# Fitting a nanobody to the helices of a DUF59 protein

A surface that mixes nonpolar and charged side chains poses a chemical problem: a binder must cover the greasy parts without stranding a charge away from water. Here the surface is a helical site on a DUF59 domain-containing protein from a Chloroflexota bacterium, and the binder is a nanobody. All structures and outcomes below are computed, not measured.

Target: MPITKQEMERVKEIILDGAKTHFPPDVQFQDANVTVKLDAYDEEFINVELLYIADNPVLDGHLMNTLFRVIDEPILASGITAHTLVRYIDINDPTWRGYHKSSTPPSPEP

Starting nanobody: EVQLVESGGGVVQPGGSLRLSCVASRITVSKTIMAWYRQTPGNQRDWLATIMVSGSTYYADSVKGRFTVSRDNAKNTVYLQMNSLRPEDTALYYCRDLVGDYWGQGTLVTVSS

The two are predicted to dock like this:
């Protein structure tokens, strides 16, 4: 089943809501880029870039590995059966494409 | 130590209602993600409902429209309002802090005539 724009927006809302609680408050999640991609078997999956700012940009690996616990059932309850892959993006990392170097912190989109 | 204590279970006739409570200590229910599960003998625990810090709620299809999760922040308590109960809702009901991965002891609900 093709993943709709409305479903991608629901995934974004669930993941941001969950991540903001799952991580300590010094990790400030700004936005999420949600896209549909195909794996090696031509199966759709949801690719999520979680954009964050933190004083210590090295996130706790246990928290990263357990985010699924807070988001998987809400995503499934929204009718979305495709797997979700989450990547954590430090928006202050100079190698991140789309980062806009200005006098104010950018949004994830120009 | 985090403790979650469920209560409000009992015996009820089909079509009846119950409200389950989950009182938390050493965590603040409004600052974490809380969920309800149930378990019948010989089966895995089934997810029923989640309430996010934002107040957003999500429900398993089997209970959507009949069960409502809510919280009372002043009492540090999460509720499961269960309406239109059916014999298949007979189970041990658990609350869970999804962030910390803490479980309550469970409260038994029996739906029978």
């Amino acid at each position: 089943m093709p993943i709709t724009k409305q479903e991608m927006e629901r995934v974004k809302e669930i993941i941001l809501d969950g991540a903001k609680t799952h991580f300590p408050p010094d990790v400030q999640f700004q936005d999420a880029n949600v896209t549909v991609k195909l794996d090696a078997y031509d199966e759709e999956f949801i690719n999520v870039e979680l954009l964050y700012i933190a004083d210590n940009p090295v996130l706790d690996g246990h928290l990263m590995n357990t985010l699924f616990r807070v988001i998987d059932e809400p995503i499934l309850a929204s009718g979305i059966t495709a797997h979700t892959l989450v990547r954590y993006i430090d928006i202050n990392d100079p190698t991140w494409r789309g980062y806009h170097k200005s006098s104010t912190p950018p949004s994830p989109e120009p | 130590e985090v403790q979650l204590v469920e209560s409000g279970g009992g015996v009820v006739q089909p079509g009846g209602s119950l409200r389950l409570s989950c009182v938390a200590s050493r965590i603040t229910v409004s600052k974490t993600i809380m969920a309800w599960y149930r378990q019948t003998p010989g089966n895995q625990r089934d997810w029923l409902a989640t309430i996010m810090v934002s107040g957003s709620t999500y429900y398993a299809d089997s209970v959507k429209g009949r069960f409502t999760v809510s919280r009372d922040n002043a009492k540090n308590t999460v509720y499961l309002q269960m309406n239109s109960l059916r014999p298949e809702d007979t189970a041990l009901y658990y609350c869970r802090d999804l962030v910390g991965d803490y479980w309550g002891q469970g409260t038994l609900v029996t739906v029978s005539s």

Numbering runs sequentially along each chain, not by an antibody scheme. The target's Ile14, Val70, Pro74 and Ala77 supply nonpolar surface, while Arg10, Asp17, Arg69 and Glu73 supply charge. Each substitution is made in the binder and judged against the reference, the best design so far, initially the starting nanobody.

## Y58D and V99I

Tyr58 in CDR2 rests against the target's Ile14 and Pro74. Val99 in CDR3 touches the target's Thr21 and His22, and its backbone hydrogen-bonds to Arg69. Do Y58D and V99I leave affinity intact?

Prediction: No, modelled affinity drops sharply, and no reliable complex emerges. Replacing a ring with a charge beside nonpolar residues is a plausible cause, but this pair cannot separate the two substitutions.

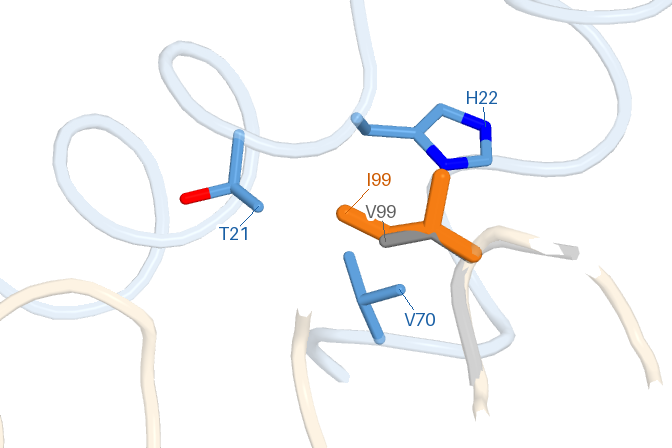
V99I overlaid on the reference pose near the target's Thr21, His22 and Val70, with the old side chain gray, the new one orange and target residues blue. Each close-up shows one of several predicted models, with close polar atoms joined by dashes; the text follows the consensus of the predictions, so the two can differ.

## Y59T and L98I

Tyr59 in CDR2 only grazes the target's Ala77. Leu98 in CDR3 lies against the target's Val70 and makes a backbone hydrogen bond to Arg69. Would Y59T with L98I be worth keeping?

Prediction: No, computed binding declines steeply, leaving the binder's placement uncertain. Leu98 has more contact to lose, though Tyr59 might support the nanobody's own fold.

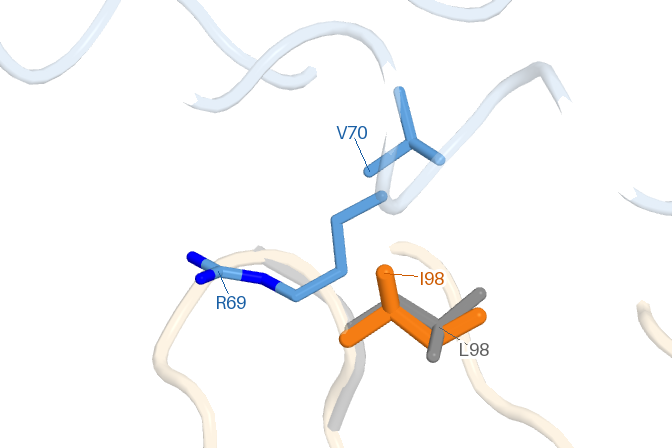
L98I overlaid on the reference pose, with the target's Arg69 and Val70.

## S54A and L98W

Ser54 in CDR2 hydrogen-bonds to the target's Asp17, and Leu98 covers its Val70. Do S54A and L98W disrupt association?

Prediction: Yes, association is expected to be badly disrupted, with no dependable docking. Alanine lacks the hydroxyl and tryptophan may crowd the helix; either could be responsible.

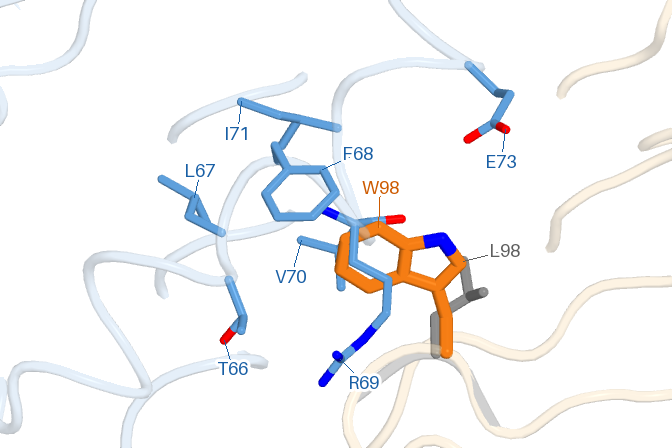
L98W overlaid on the reference pose, with target residues including Arg69, Val70 and Glu73.

## Y58V and L98D

Tyr58 meets the target's Ile14 and Pro74, and Leu98 its Val70. Should Y58V with L98D be considered a gain-of-binding variant?

Prediction: No, it is predicted to lose much of its binding and finds no clear position. Valine has less reach than a ring and aspartate suits nonpolar surface poorly, so both contacts may suffer.

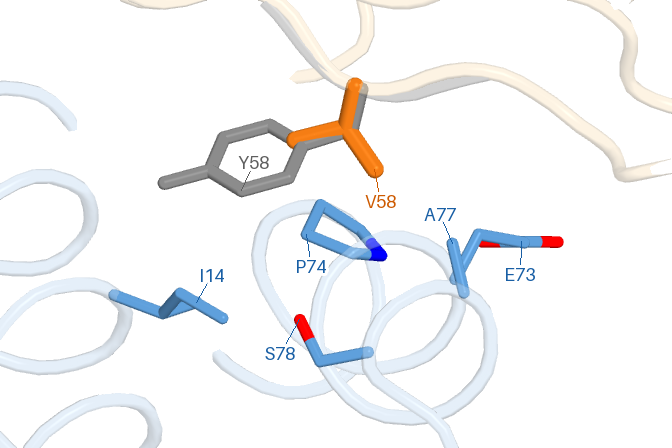
Y58V overlaid on the reference pose, with target residues including Ile14 and Pro74.

## Y58D

Aspartate alone now replaces the ring that touches the target's Ile14 and Pro74. Would one anticipate weaker binding than the reference?

Prediction: Yes, far weaker binding is anticipated, without a trustworthy complex. Y58D is damaging even without V99I, probably because a short, water-seeking carboxylate cannot cover this patch.

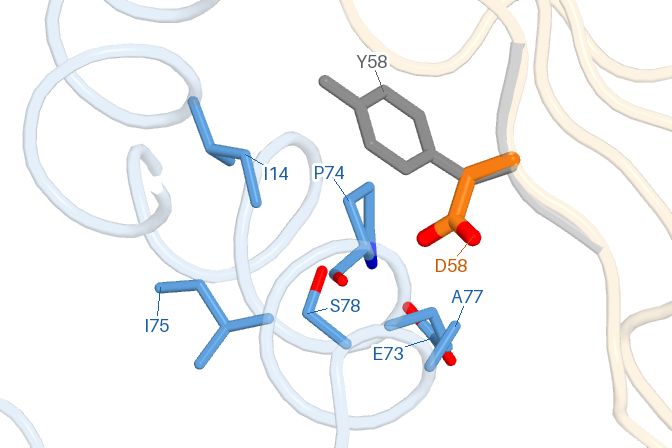
Y58D overlaid on the reference pose, with target residues including Ile14, Glu73 and Pro74.

## I33V and L98E

Ile33 in CDR1 contacts the target's Gly18, Thr21 and Val70, sharing Val70 with the binder's Leu98. Does the variant with I33V and L98E lose affinity?

Prediction: Yes, much of the predicted affinity is lost, and the docking is unresolved. Glutamate might pair with the target's Arg69, but would also put charge beside Val70. Its effect cannot be separated from that of I33V.

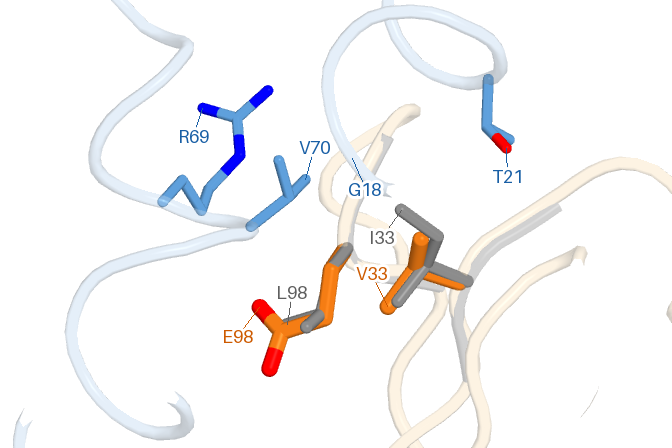
L98E and I33V overlaid on the reference pose, with the target's Gly18, Thr21, Arg69 and Val70.

## S54D and L98Q

Ser54 bonds to the target's Asp17, while Leu98 meets its Arg69 and Val70. Do S54D and L98Q leave affinity intact?

Prediction: No, computed affinity falls a long way, and no convincing arrangement appears. The new aspartate may repel the target's Asp17, and glutamine may be too polar for Val70.

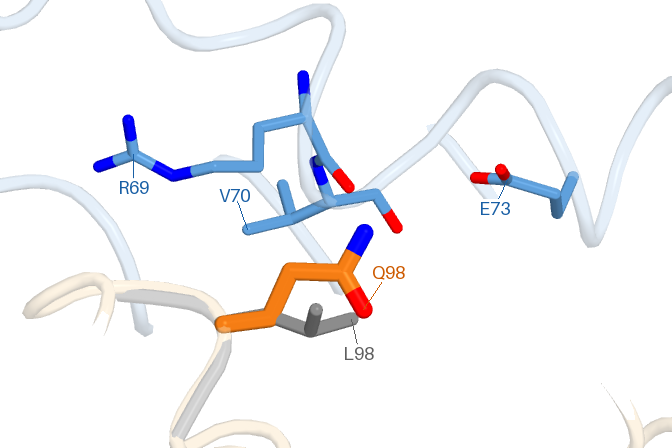
L98Q overlaid on the reference pose, with the target's Arg69, Val70 and Glu73.

## Y58N

Asparagine replaces the tyrosine lying on the target's Ile14 and Pro74. If Y58N were adopted, would it be worth keeping?

Prediction: No, modelled binding declines severely, and the binder cannot be placed reliably. Since neutral asparagine fares as aspartate does, the missing ring probably matters more than the charge.

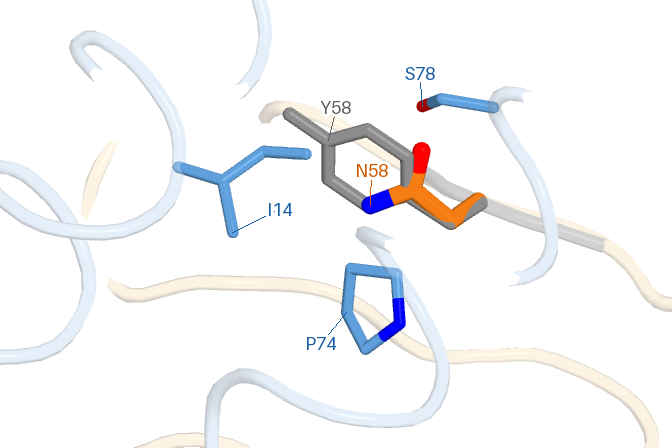
Y58N overlaid on the reference pose, with the target's Ile14, Pro74 and Ser78.

## Y58F

Phenylalanine removes just the hydroxyl from the ring against the target's Ile14 and Pro74. Does Y58F disrupt association?

Prediction: No, association is predicted to be promoted. Phe58 keeps both contacts, so the contacts alone do not explain the gain; a ring without a hydroxyl may be easier to bury. This variant becomes the reference.

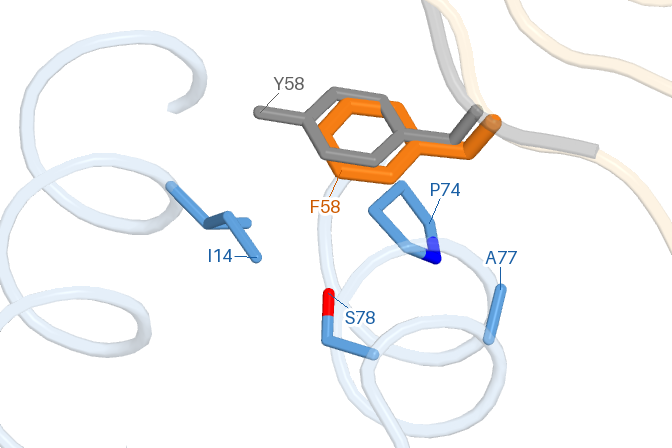
Y58F with the target's Ile14, Pro74, Ala77 and Ser78.

## L98I

Leu98, which touches the target's Val70 and bonds to Arg69 through its backbone, becomes its isomer. Should L98I be considered a gain-of-binding variant?

Prediction: No, it loses heavily in computed binding and yields no credible complex. Hydrophobicity alone seems insufficient. Isoleucine branches closer to the backbone, which may spoil the fit or shift the hydrogen bond.

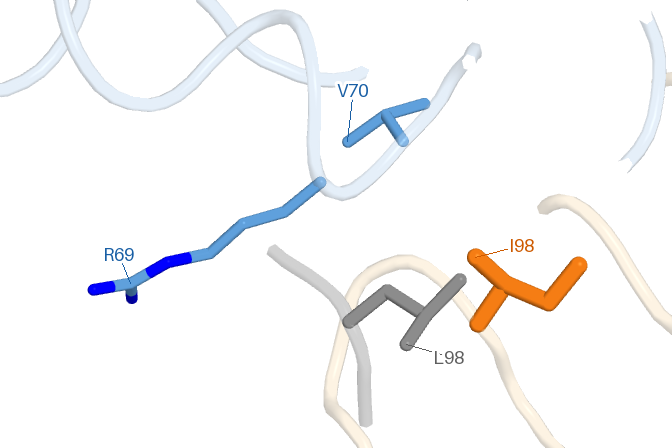
L98I with the target's Arg69 and Val70.

## T50V

Thr50 in CDR2 sits against the target's Pro74, and valine exchanges its hydroxyl for a methyl group. Would one anticipate T50V to bind less well than the reference?

Prediction: Yes, weaker binding is anticipated. Val50 only brushes the target's Pro74 despite being more hydrophobic. The threonine hydroxyl may help hold the local geometry.

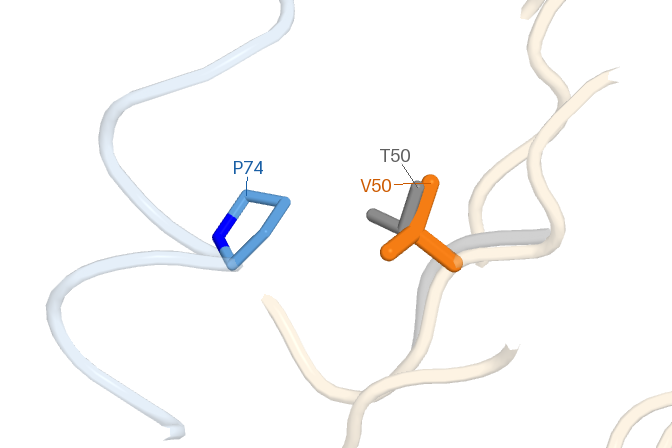
T50V with the target's Pro74.

## F58M

Phe58 covers the target's Ile14 and Pro74, and methionine offers a flexible nonpolar chain instead. Does the F58M variant lose affinity?

Prediction: Yes, the expected loss is large, with no settled binding position. Alongside the other substitutions here, this suggests that the patch needs a flat, rigid ring.

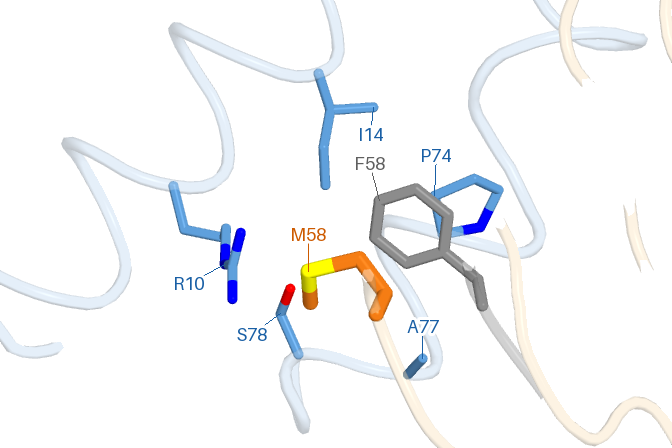
F58M with the target's Arg10, Ile14, Pro74, Ala77 and Ser78.

## I33T and V99H

In the reference, Ile33 touches the target's Thr21 and Val70. Val99 touches the target's Thr21 and His22, with a backbone bond to Arg69. Do I33T and V99H leave affinity intact?

Prediction: Predicted affinity actually increases. Thr33 retains only the Val70 contact. His99 keeps valine's contacts, extends to the target's Gly18 and Val70, and hydrogen-bonds to His22. Elsewhere, the binder's Met52 reaches the target's Ile14, and Ser54 adds a backbone bond to Asp17.

The smaller threonine may make room for histidine, though neither substitution can be credited alone. Both join Phe58 in the new reference.

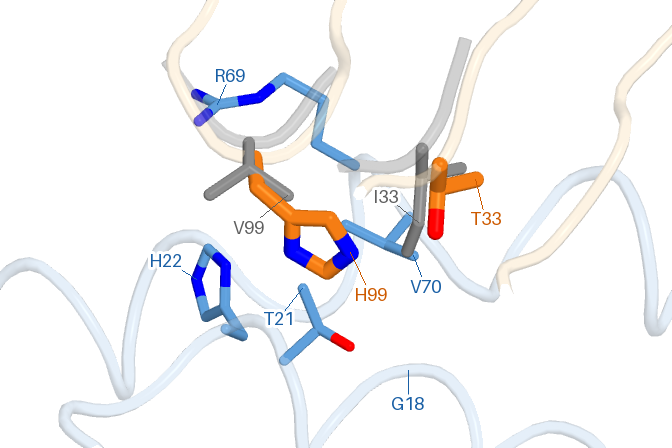
V99H and I33T with the target's Gly18, Thr21, His22, Arg69 and Val70.

## S56D

Ser56 in CDR2 makes only glancing contact with the target's Arg10. If S56D were adopted, would it be worth keeping?

Prediction: No, modelled binding declines, although Asp56 forms a salt bridge with the target's Arg10. The contacts do not explain the loss; perhaps the bridge fails to repay the cost of stripping water from both charges.

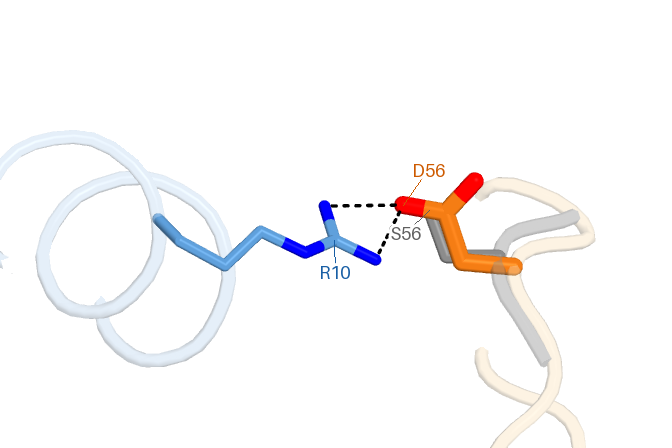
S56D with the target's Arg10.

## S54W and F58D

Ser54 bonds to the target's Asp17 through side chain and backbone, and Phe58 now lies against the target's Arg10, Ile14 and Pro74. Do S54W and F58D disrupt association?

Prediction: Yes, severe disruption is predicted, and the complex is ill-defined. Aspartate at 58 was damaging by itself earlier, so this says little about tryptophan at 54.

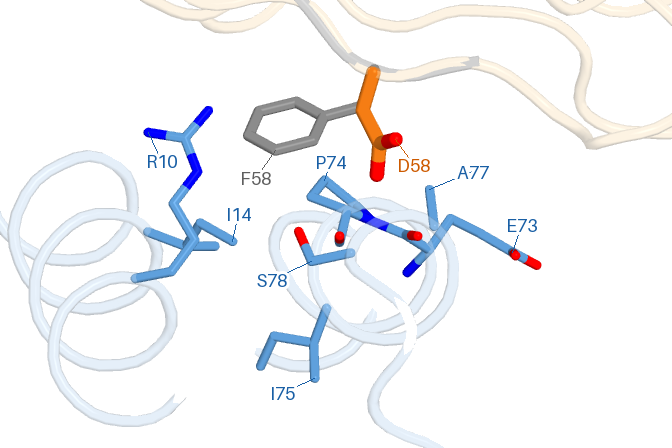
F58D overlaid on the reference pose, with target residues including Arg10, Ile14 and Pro74.

## R96Q

Arg96 in CDR3 lies against the target's Arg69, bringing like charges together. Should R96Q be considered a gain-of-binding variant?

Prediction: No, computed binding falls sharply, and no firm placement remains. Arginines can stack despite their charge, and the binder's Asp101, salt-bridged to the target's Arg69, may offset the repulsion. Arg96 might also shape its own loop.

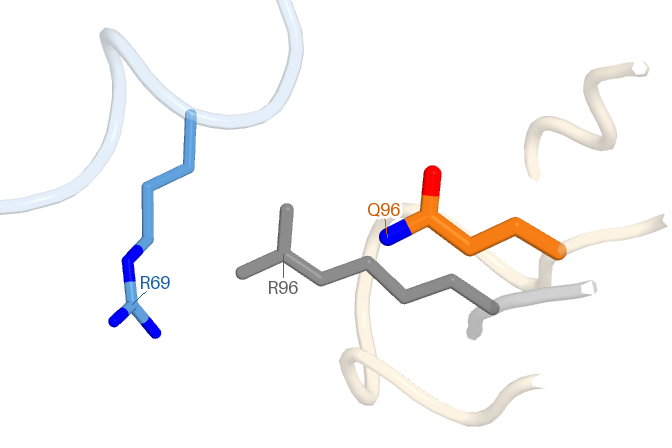
R96Q with the target's Arg69.

## What this target wants

The best design carries I33T, Y58F and V99H. It is predicted to bind far better than the starting nanobody, with a confidently modelled interface.

Final nanobody: EVQLVESGGGVVQPGGSLRLSCVASRITVSKTTMAWYRQTPGNQRDWLATIMVSGSTFYADSVKGRFTVSRDNAKNTVYLQMNSLRPEDTALYYCRDLHGDYWGQGTLVTVSS

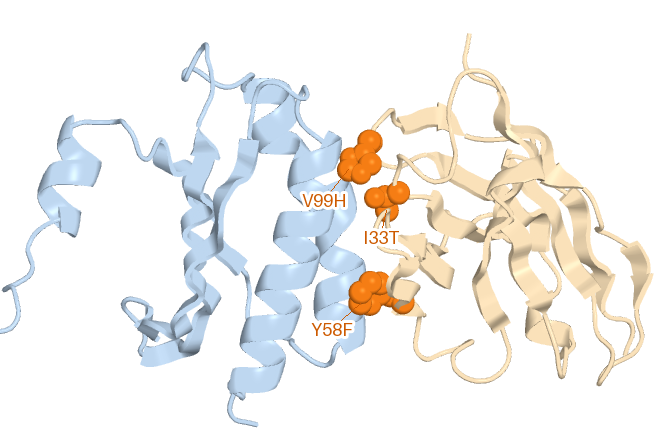
The final complex, with the target pale blue, the binder pale orange and side chains that differ from the start as orange spheres.

The predictions favor an aromatic ring at binder position 58, preferably phenylalanine, over the target's Ile14 and Pro74, and threonine rather than valine at 50. In CDR3 they favor Arg96 beside the target's Arg69, Leu98 against Val70, and His99 bonded to His22, with Thr33 accompanying it from CDR1.

The modelled interface also uses binder residues never varied alone: Ser54 bonds to the target's Asp17, Asp101 pairs with Arg69, framework Trp47 meets Glu73 and Ala77, Met52 meets Ile14 and Asp17, and Val53 meets Thr21.

The predictions argue against removing the ring at 58 or treating leucine and isoleucine as interchangeable at 98. They also caution against judging charges in isolation, since adding a salt bridge at 56 and removing a like charge at 96 both weaken computed binding.